# Side-chain requirements of a nanobody directed against PncC

A site that combines β-strand backbone with acidic and hydrophobic side chains poses a mixed chemical problem. A binder must align its own backbone for hydrogen bonding and cover nonpolar surface, while compensating any carboxylate that it shields from water. The site examined here belonged to nicotinamide-nucleotide amidohydrolase PncC from the FCB group of bacteria. All structures and binding effects described below were computationally predicted, and none was measured.

Target sequence: MIKKVFEYLISNNETISFAESCSGGNLSSSISKIPGASKIFVGSIVSYSKYSKEKVLGIKRNELNAFSTVSQETTIKMAEKVKEKFNSDYSIAITGNAGPTSDSSESNVGDCFIAISYKNEIFCEKYHLVMTREDFIKTVTNKSFKLFYDKIINQ

Starting nanobody sequence: QVQLVETGGGLVQPGGSLRLSCTASGFTVSDSFMNWVRQAPGKGLEWLSGISGGSGATYYADSVKGRFTISRDNAKNTLYLQMNSLQPDDTAVYFCAKRDGNFVQIGSPNGMGIWGQGTQVTVSS

Predicted complex (target, then binder):
Amino acid sequence: MIKKVFEYLISNNETISFAESCSGGNLSSSISKIPGASKIFVGSIVSYSKYSKEKVLGIKRNELNAFSTVSQETTIKMAEKVKEKFNSDYSIAITGNAGPTSDSSESNVGDCFIAISYKNEIFCEKYHLVMTREDFIKTVTNKSFKLFYDKIINQ
Amino acid sequence: QVQLVETGGGLVQPGGSLRLSCTASGFTVSDSFMNWVRQAPGKGLEWLSGISGGSGATYYADSVKGRFTISRDNAKNTLYLQMNSLQPDDTAVYFCAKRDGNFVQIGSPNGMGIWGQGTQVTVSS
């Protein structure tokens, strides 16, 4: 999927940015490995903590307190903020709880959200992925580019 | 059986107000991302507003921001749209709607799987 997303962005002269949490930079790493990535990949923010979501992405503290840091609402906000910060055409944002343990009552182990922002529209999808942390990160990365393909390219 | 039923439409004068209701059966409104969409005569669908499941985060199209307010009453399983400062170009059939599954889309009426029958709002002097 990632190569199809890359080819689409190249052919349209459009750009993408990422806001990553549980994926730890794996979206950024995956796209940057493709020769010519600098033409379409502007940058990303790994907003792993609540602090970085507030202070780096600019999500208001009261919104973070009202929403779980792993939630549809937070992931949508991350996608909006990172697209604004990089002035990209698209953004992808991810939150999730990879486990193996969860200390938070805000989310269950295996929950994740992927959001895509483009123009005045935002898509967000929830997944539940029960697997090792390493497999969770790989799977969320693949699902992010598949969601882009399914909703943007092959609509 | 999943069903949405809109009520509260009618004729109002410019500058007036209406509150639309959407009663859900077969699912819980507070578990879903719920939407209001309208269709003016001879026009396509326009997404107006949404409210998230759980937390109740609200979203608005620029065309209605500041004039319309989405809300819900979880005890009544009912979604609301408060419409103020109505103008003739607000004349439309108003629908509540949701998508199936775990997907949400803000800013577009596309891909809604479950719709009400709609309620007519007419703004005329």

Numbering ran sequentially along each chain, without an antibody scheme. In the starting model, the binder's CDR3 loop paired with the target strand around I122 and C124, while CDR2 met the helical target residues F67 and E73. A script made each variant from the best design so far, called the baseline.

## The CDR3 flanks and neighbouring loops

Replacement of S by Y at binder position 108 had a strongly negative predicted effect. The CDR3 serine had rested against target E121, whereas the variant could not be placed reliably on the target. An aromatic ring may have been too large for this position.

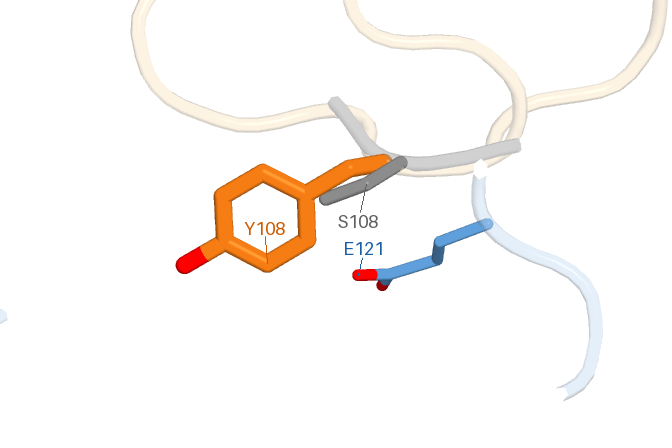
The S to Y replacement at position 108 is shown beside target E121, with the old side chain gray, the new one orange and the target blue. Here and below, any dashes link polar atoms that lie close in one sampled model; some don't hold up in repeat predictions, and the text doesn't count them.

The variant with F to M at position 33, in CDR1, was inferior by the score. The phenylalanine had only grazed target Q72, yet with methionine the binding arrangement became uncertain. So marginal a contact did not explain the loss.

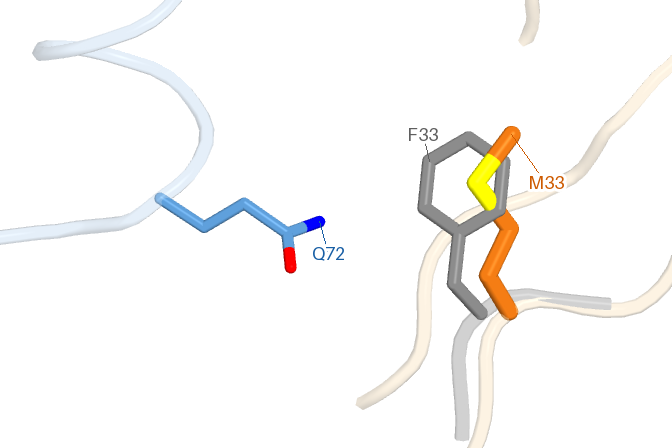
F to M at position 33 is shown with target Q72.

With N to L at position 102, the modelled interface deteriorated. This CDR3 asparagine had lain at the fringe of target C124, E125 and K126, and no dependable complex emerged for leucine. A purely nonpolar side chain may have suited these partly charged surroundings poorly.

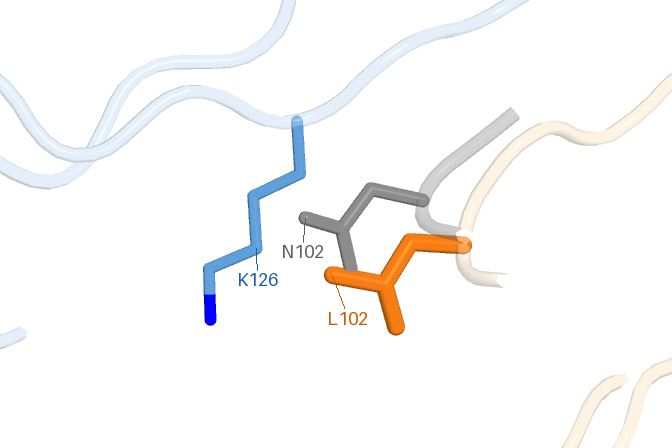
N to L at position 102 is shown with target K126.

Replacing G by R at position 53 left the prediction essentially unchanged. The CDR2 glycine had brushed target E73, and arginine made similarly faint contact with Q72 and E73. The added positive charge formed no salt bridge, and the starting design remained the baseline.

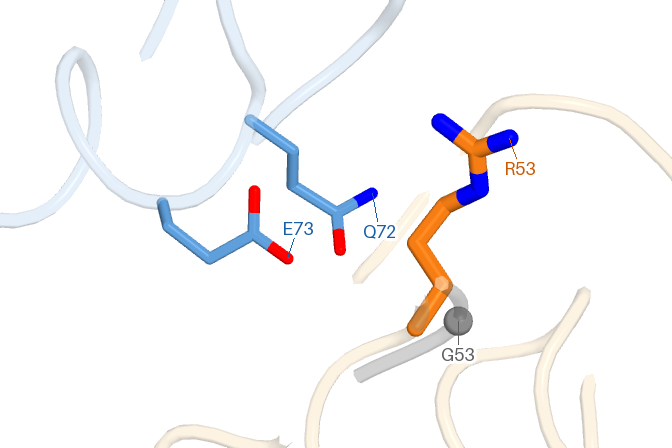
G to R at position 53 is shown with target Q72 and E73.

## The paired strand and the helical patch

The replacement of V by Y at position 104 was predicted to destabilize the complex severely. Valine had packed against target Q72 while its backbone hydrogen-bonded to that of C124. The tyrosine variant had no well-defined placement, which suggested that a large ring was hard to accommodate alongside the paired strands.

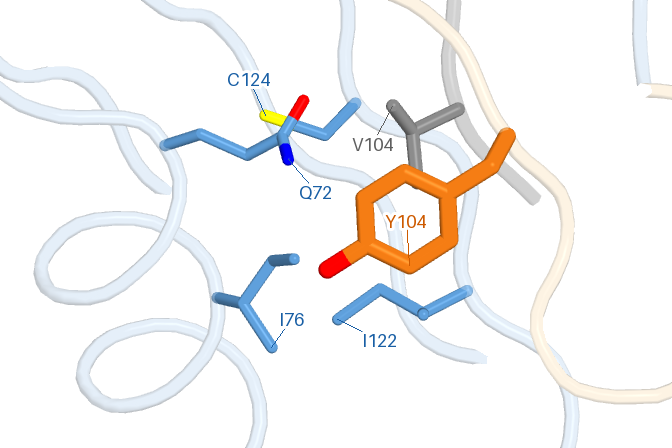
V to Y at position 104 is shown among target Q72, I76, I122 and C124.

A variant combining Y to K at position 59 with F to V at position 103 was far inferior by the score. Binder Y59, in CDR2, had lightly touched target E73 and I76, while F103, in CDR3, had lain against target F123, E125 and K151. No reliable arrangement was obtained afterwards. Lost aromatic packing was a plausible cause, but this variant could not separate the two replacements.

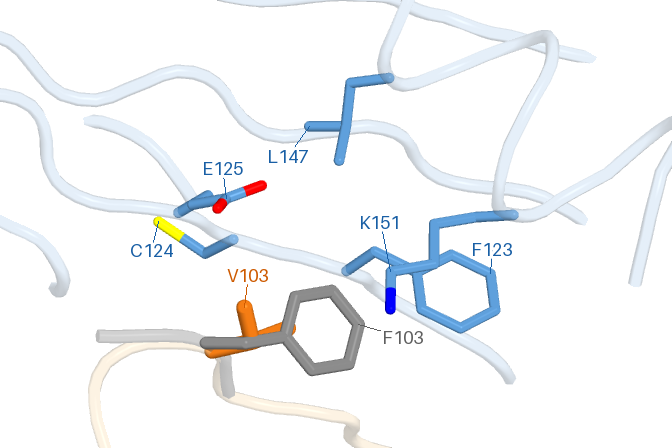
F to V at position 103 is shown with target F123, C124, E125, L147 and K151.

Made alone, Y to T at position 59 also had a strongly negative predicted effect. The binder's placement became uncertain, a result that the tyrosine's slight contacts with target E73 and I76 did not explain. Y59 may instead have supported the binder's own loops, and its loss could have contributed to the preceding result.

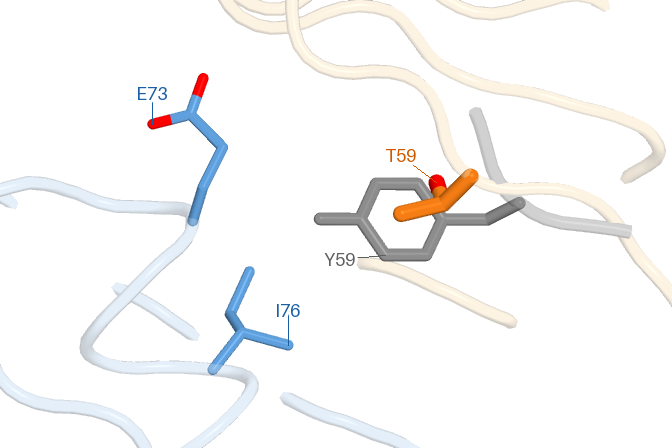
Y to T at position 59 is shown with target E73 and I76.

For S to L at position 55, the predicted effect was neutral. The CDR2 serine had contacted target F67 and hydrogen-bonded to E73, whereas leucine lay against A66 and F67 without that bond. The added nonpolar contact may have roughly offset the lost polar one, and the replacement was not kept.

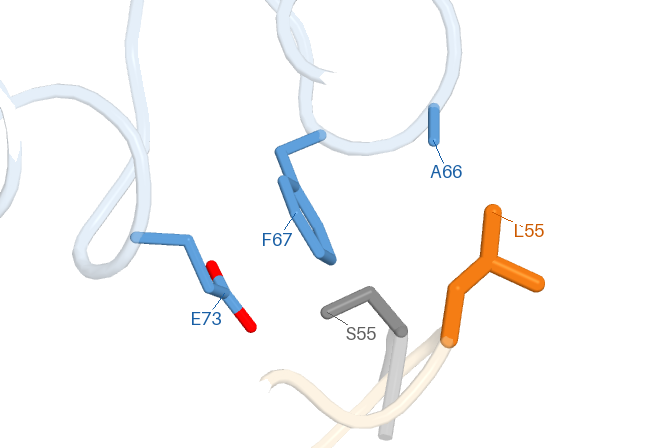
S to L at position 55 is shown with target A66, F67 and E73.

When V was replaced by G at position 104, the modelled interface deteriorated sharply. Valine's contact with target Q72 and its backbone bond to C124 gave way to an unresolved arrangement. Glycine can form the same backbone bond, but it offers no side-chain packing and is much more flexible. Together with the tyrosine result, this suggested a need for a compact, strand-favoring residue.

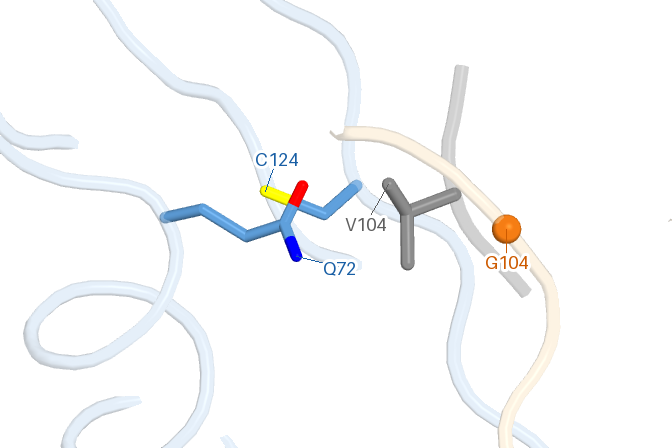
V to G at position 104 is shown with target Q72 and C124.

The variant with N to D at position 102 was about level with the baseline by the score and was not retained. Aspartate kept the same glancing contacts with target C124, E125 and K126, forming no salt bridge to the lysine. Its resemblance to asparagine in size and polarity may explain why it was tolerated better than leucine.

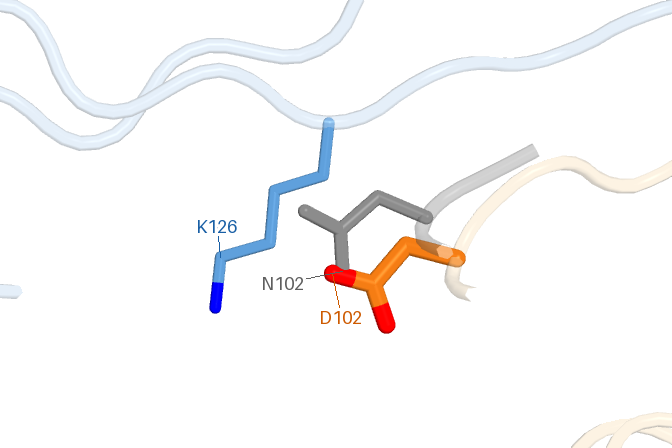
N to D at position 102 is shown with target K126.

Replacement of S by V at position 55 was predicted to stabilize the complex greatly, and this variant became the baseline. Valine gave up the serine's hydrogen bond to target E73 and packed against both F67 and E73. Because leucine had brought no gain, hydrophobicity alone seemed insufficient, and the shorter, β-branched shape probably fitted this patch more closely.

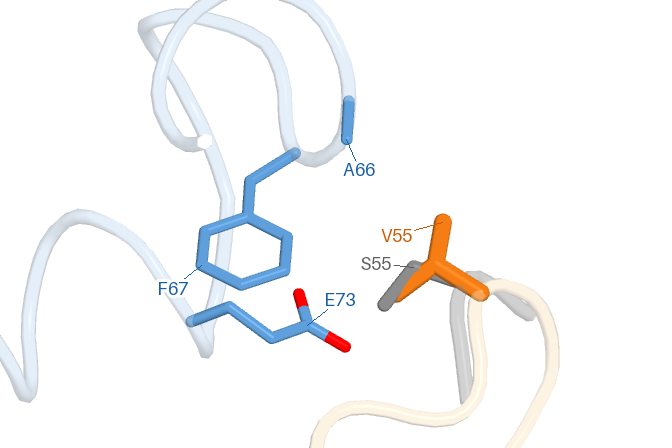
S to V at position 55 is shown with target A66, F67 and E73.

## Around the target glutamates

With G to K at position 54 and Q to R at position 105 together, the modelled interface improved, and both replacements entered the baseline. Position 54 had no persistent target contact before or after. At position 105, glutamine's hydrogen bond to target E121 became a salt bridge from arginine, and packing against F123 was preserved. Elsewhere, binder A57 lost a contact with target E73. The new charge pair offered a reasonable explanation, although neither replacement was tested alone.

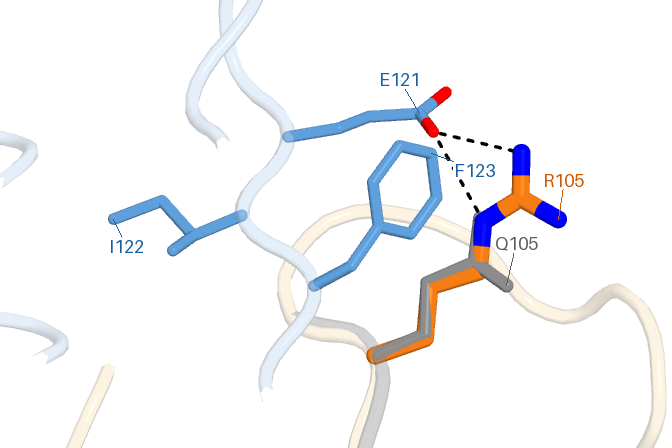
Q to R at position 105 is shown with target E121, I122 and F123.

The predicted effect of V to N at position 55 was negative. Asparagine retained valine's contacts with target F67 and E73 and added hydrogen bonds to E73, including one involving backbone, while binder Y59 gained packing against target I76. The cost of stripping water from an amide may have outweighed these additions, and valine was kept.

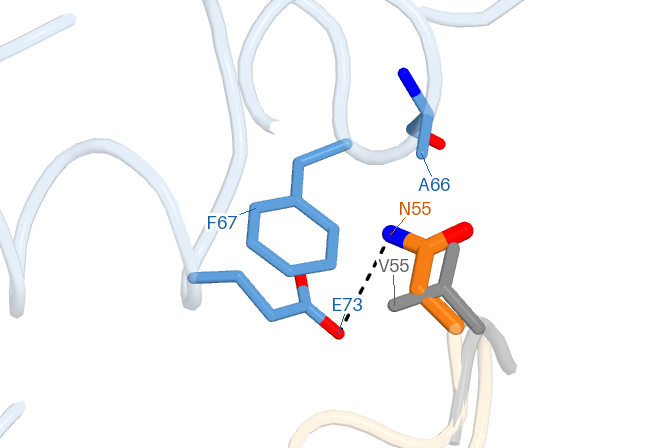
V to N at position 55 is shown with target A66, F67 and E73.

Exchanging S for G at position 108 gave a variant far inferior by the score. Serine had sat against target E121, but with glycine the complex could not be modelled with confidence. Since both removing and enlarging the side chain had been costly, serine may have combined a suitable size with some restraint on the loop.

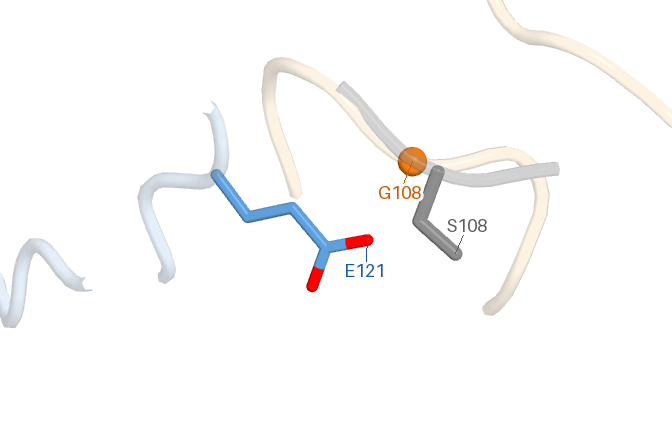
S to G at position 108 is shown with target E121.

Replacement of A by V at position 57 was predicted to destabilize the complex. The CDR2 alanine had contacted target F67, valine reached E73 as well, and binder Y59 again settled against target I76. These gains did not account for the decline, though the extra bulk might have shifted the loop unfavorably. Alanine stayed in the baseline.

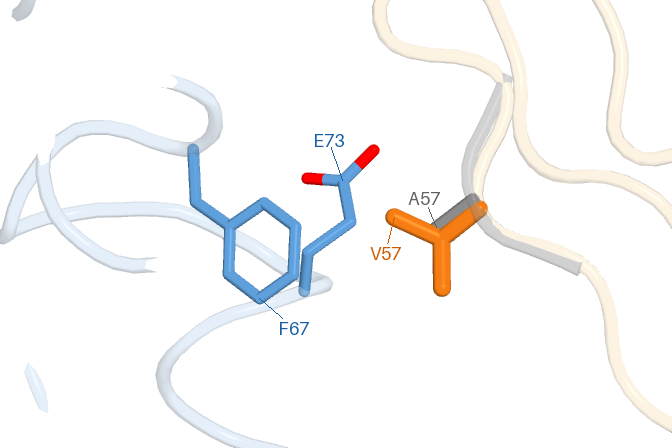
A to V at position 57 is shown with target F67 and E73.

## CDR3 on either side of the paired strand

With N to Y at position 102, the modelled interface deteriorated greatly. In the current baseline, the asparagine had packed against target K126 and shared a backbone-to-backbone hydrogen bond with it. The tyrosine variant lacked a trustworthy placement. Taken with the leucine and aspartate results, this pointed to a preference for a small polar residue.

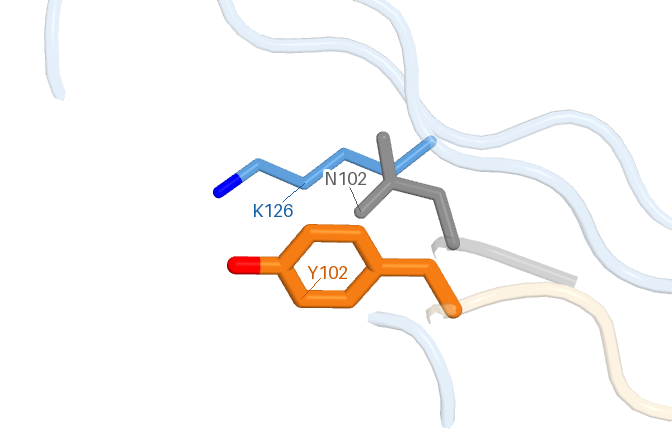
N to Y at position 102 is shown with target K126.

Replacing G by E at position 113 had a positive predicted effect, and the variant became the baseline. Neither residue made lasting contact with the target, so the contacts left the gain unexplained. An indirect influence on CDR3 conformation or overall charge was possible.

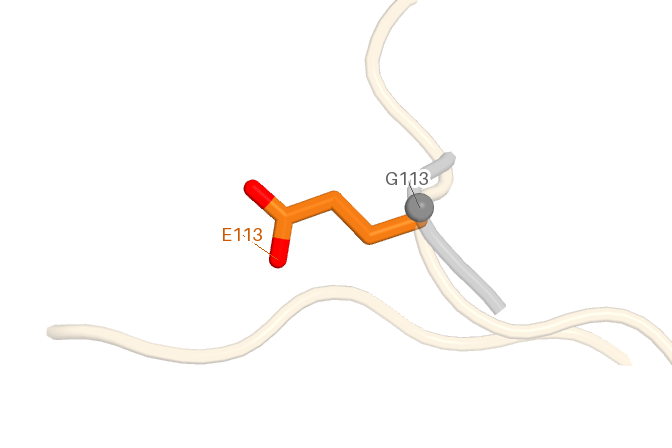
G to E at position 113 is shown with no target residue near enough to be drawn.

The replacement of S by E at position 108 was predicted to destabilize the complex severely and was discarded. Where serine had rested against target E121, glutamate brought a second negative charge close to it. Repulsion probably contributed, although the tyrosine and glycine results indicated that this position was sensitive to more than charge.

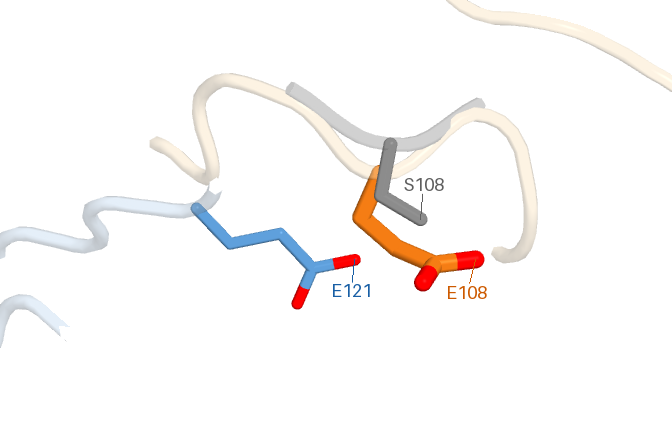
S to E at position 108 is shown with target E121.

## The interface as a whole

The best design carried S to V at position 55, G to K at position 54, Q to R at position 105 and G to E at position 113. It was far superior to the starting nanobody by the score, and its interface was predicted with confidence.

Final nanobody sequence: QVQLVETGGGLVQPGGSLRLSCTASGFTVSDSFMNWVRQAPGKGLEWLSGISGKVGATYYADSVKGRFTISRDNAKNTLYLQMNSLQPDDTAVYFCAKRDGNFVRIGSPNGMEIWGQGTQVTVSS

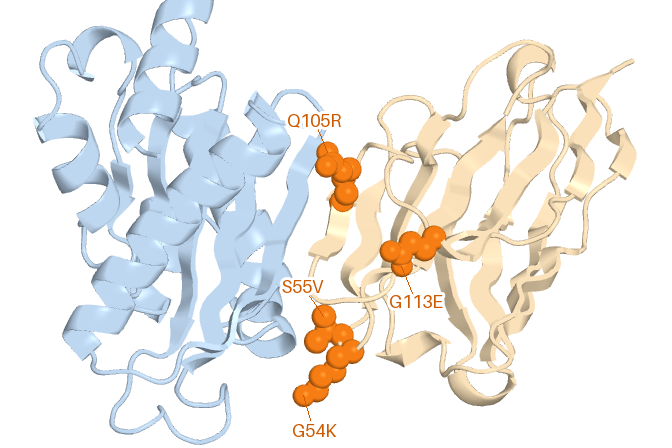
The whole final complex is shown with the target pale blue, the binder pale orange and the side chains that differ from the start as orange spheres.

The predictions favored a CDR3 that paired with the target strand, with backbone hydrogen bonds from binder N102, V104 and I106 to target K126, C124 and I122, respectively. Position 102 appeared to need a small polar side chain, and position 104 a compact, β-branched one. Binder F103 supplied aromatic packing against target F123, and I106 covered target I76, although the former was never varied alone and the latter never varied at all. Beside target E121, the favored arrangement was serine at position 108 and a salt-bridging arginine at position 105, whose predicted benefit was seen only together with K54.

At the helical patch of target F67 and E73, the predictions favored small nonpolar CDR2 residues, valine at position 55 and alanine at position 57, with the unvaried binder S52 hydrogen-bonding to E73. They also favored keeping binder F33 and Y59 and adopting E113, despite little or no direct contact. They disfavored tyrosine or glycine at positions 104 and 108, leucine or tyrosine at position 102, and a negative charge at position 108 facing target E121. Additional contacts from asparagine at position 55 or valine at position 57 came with poorer predictions, suggesting that this site rewarded a close fit of size and polarity more than added contact.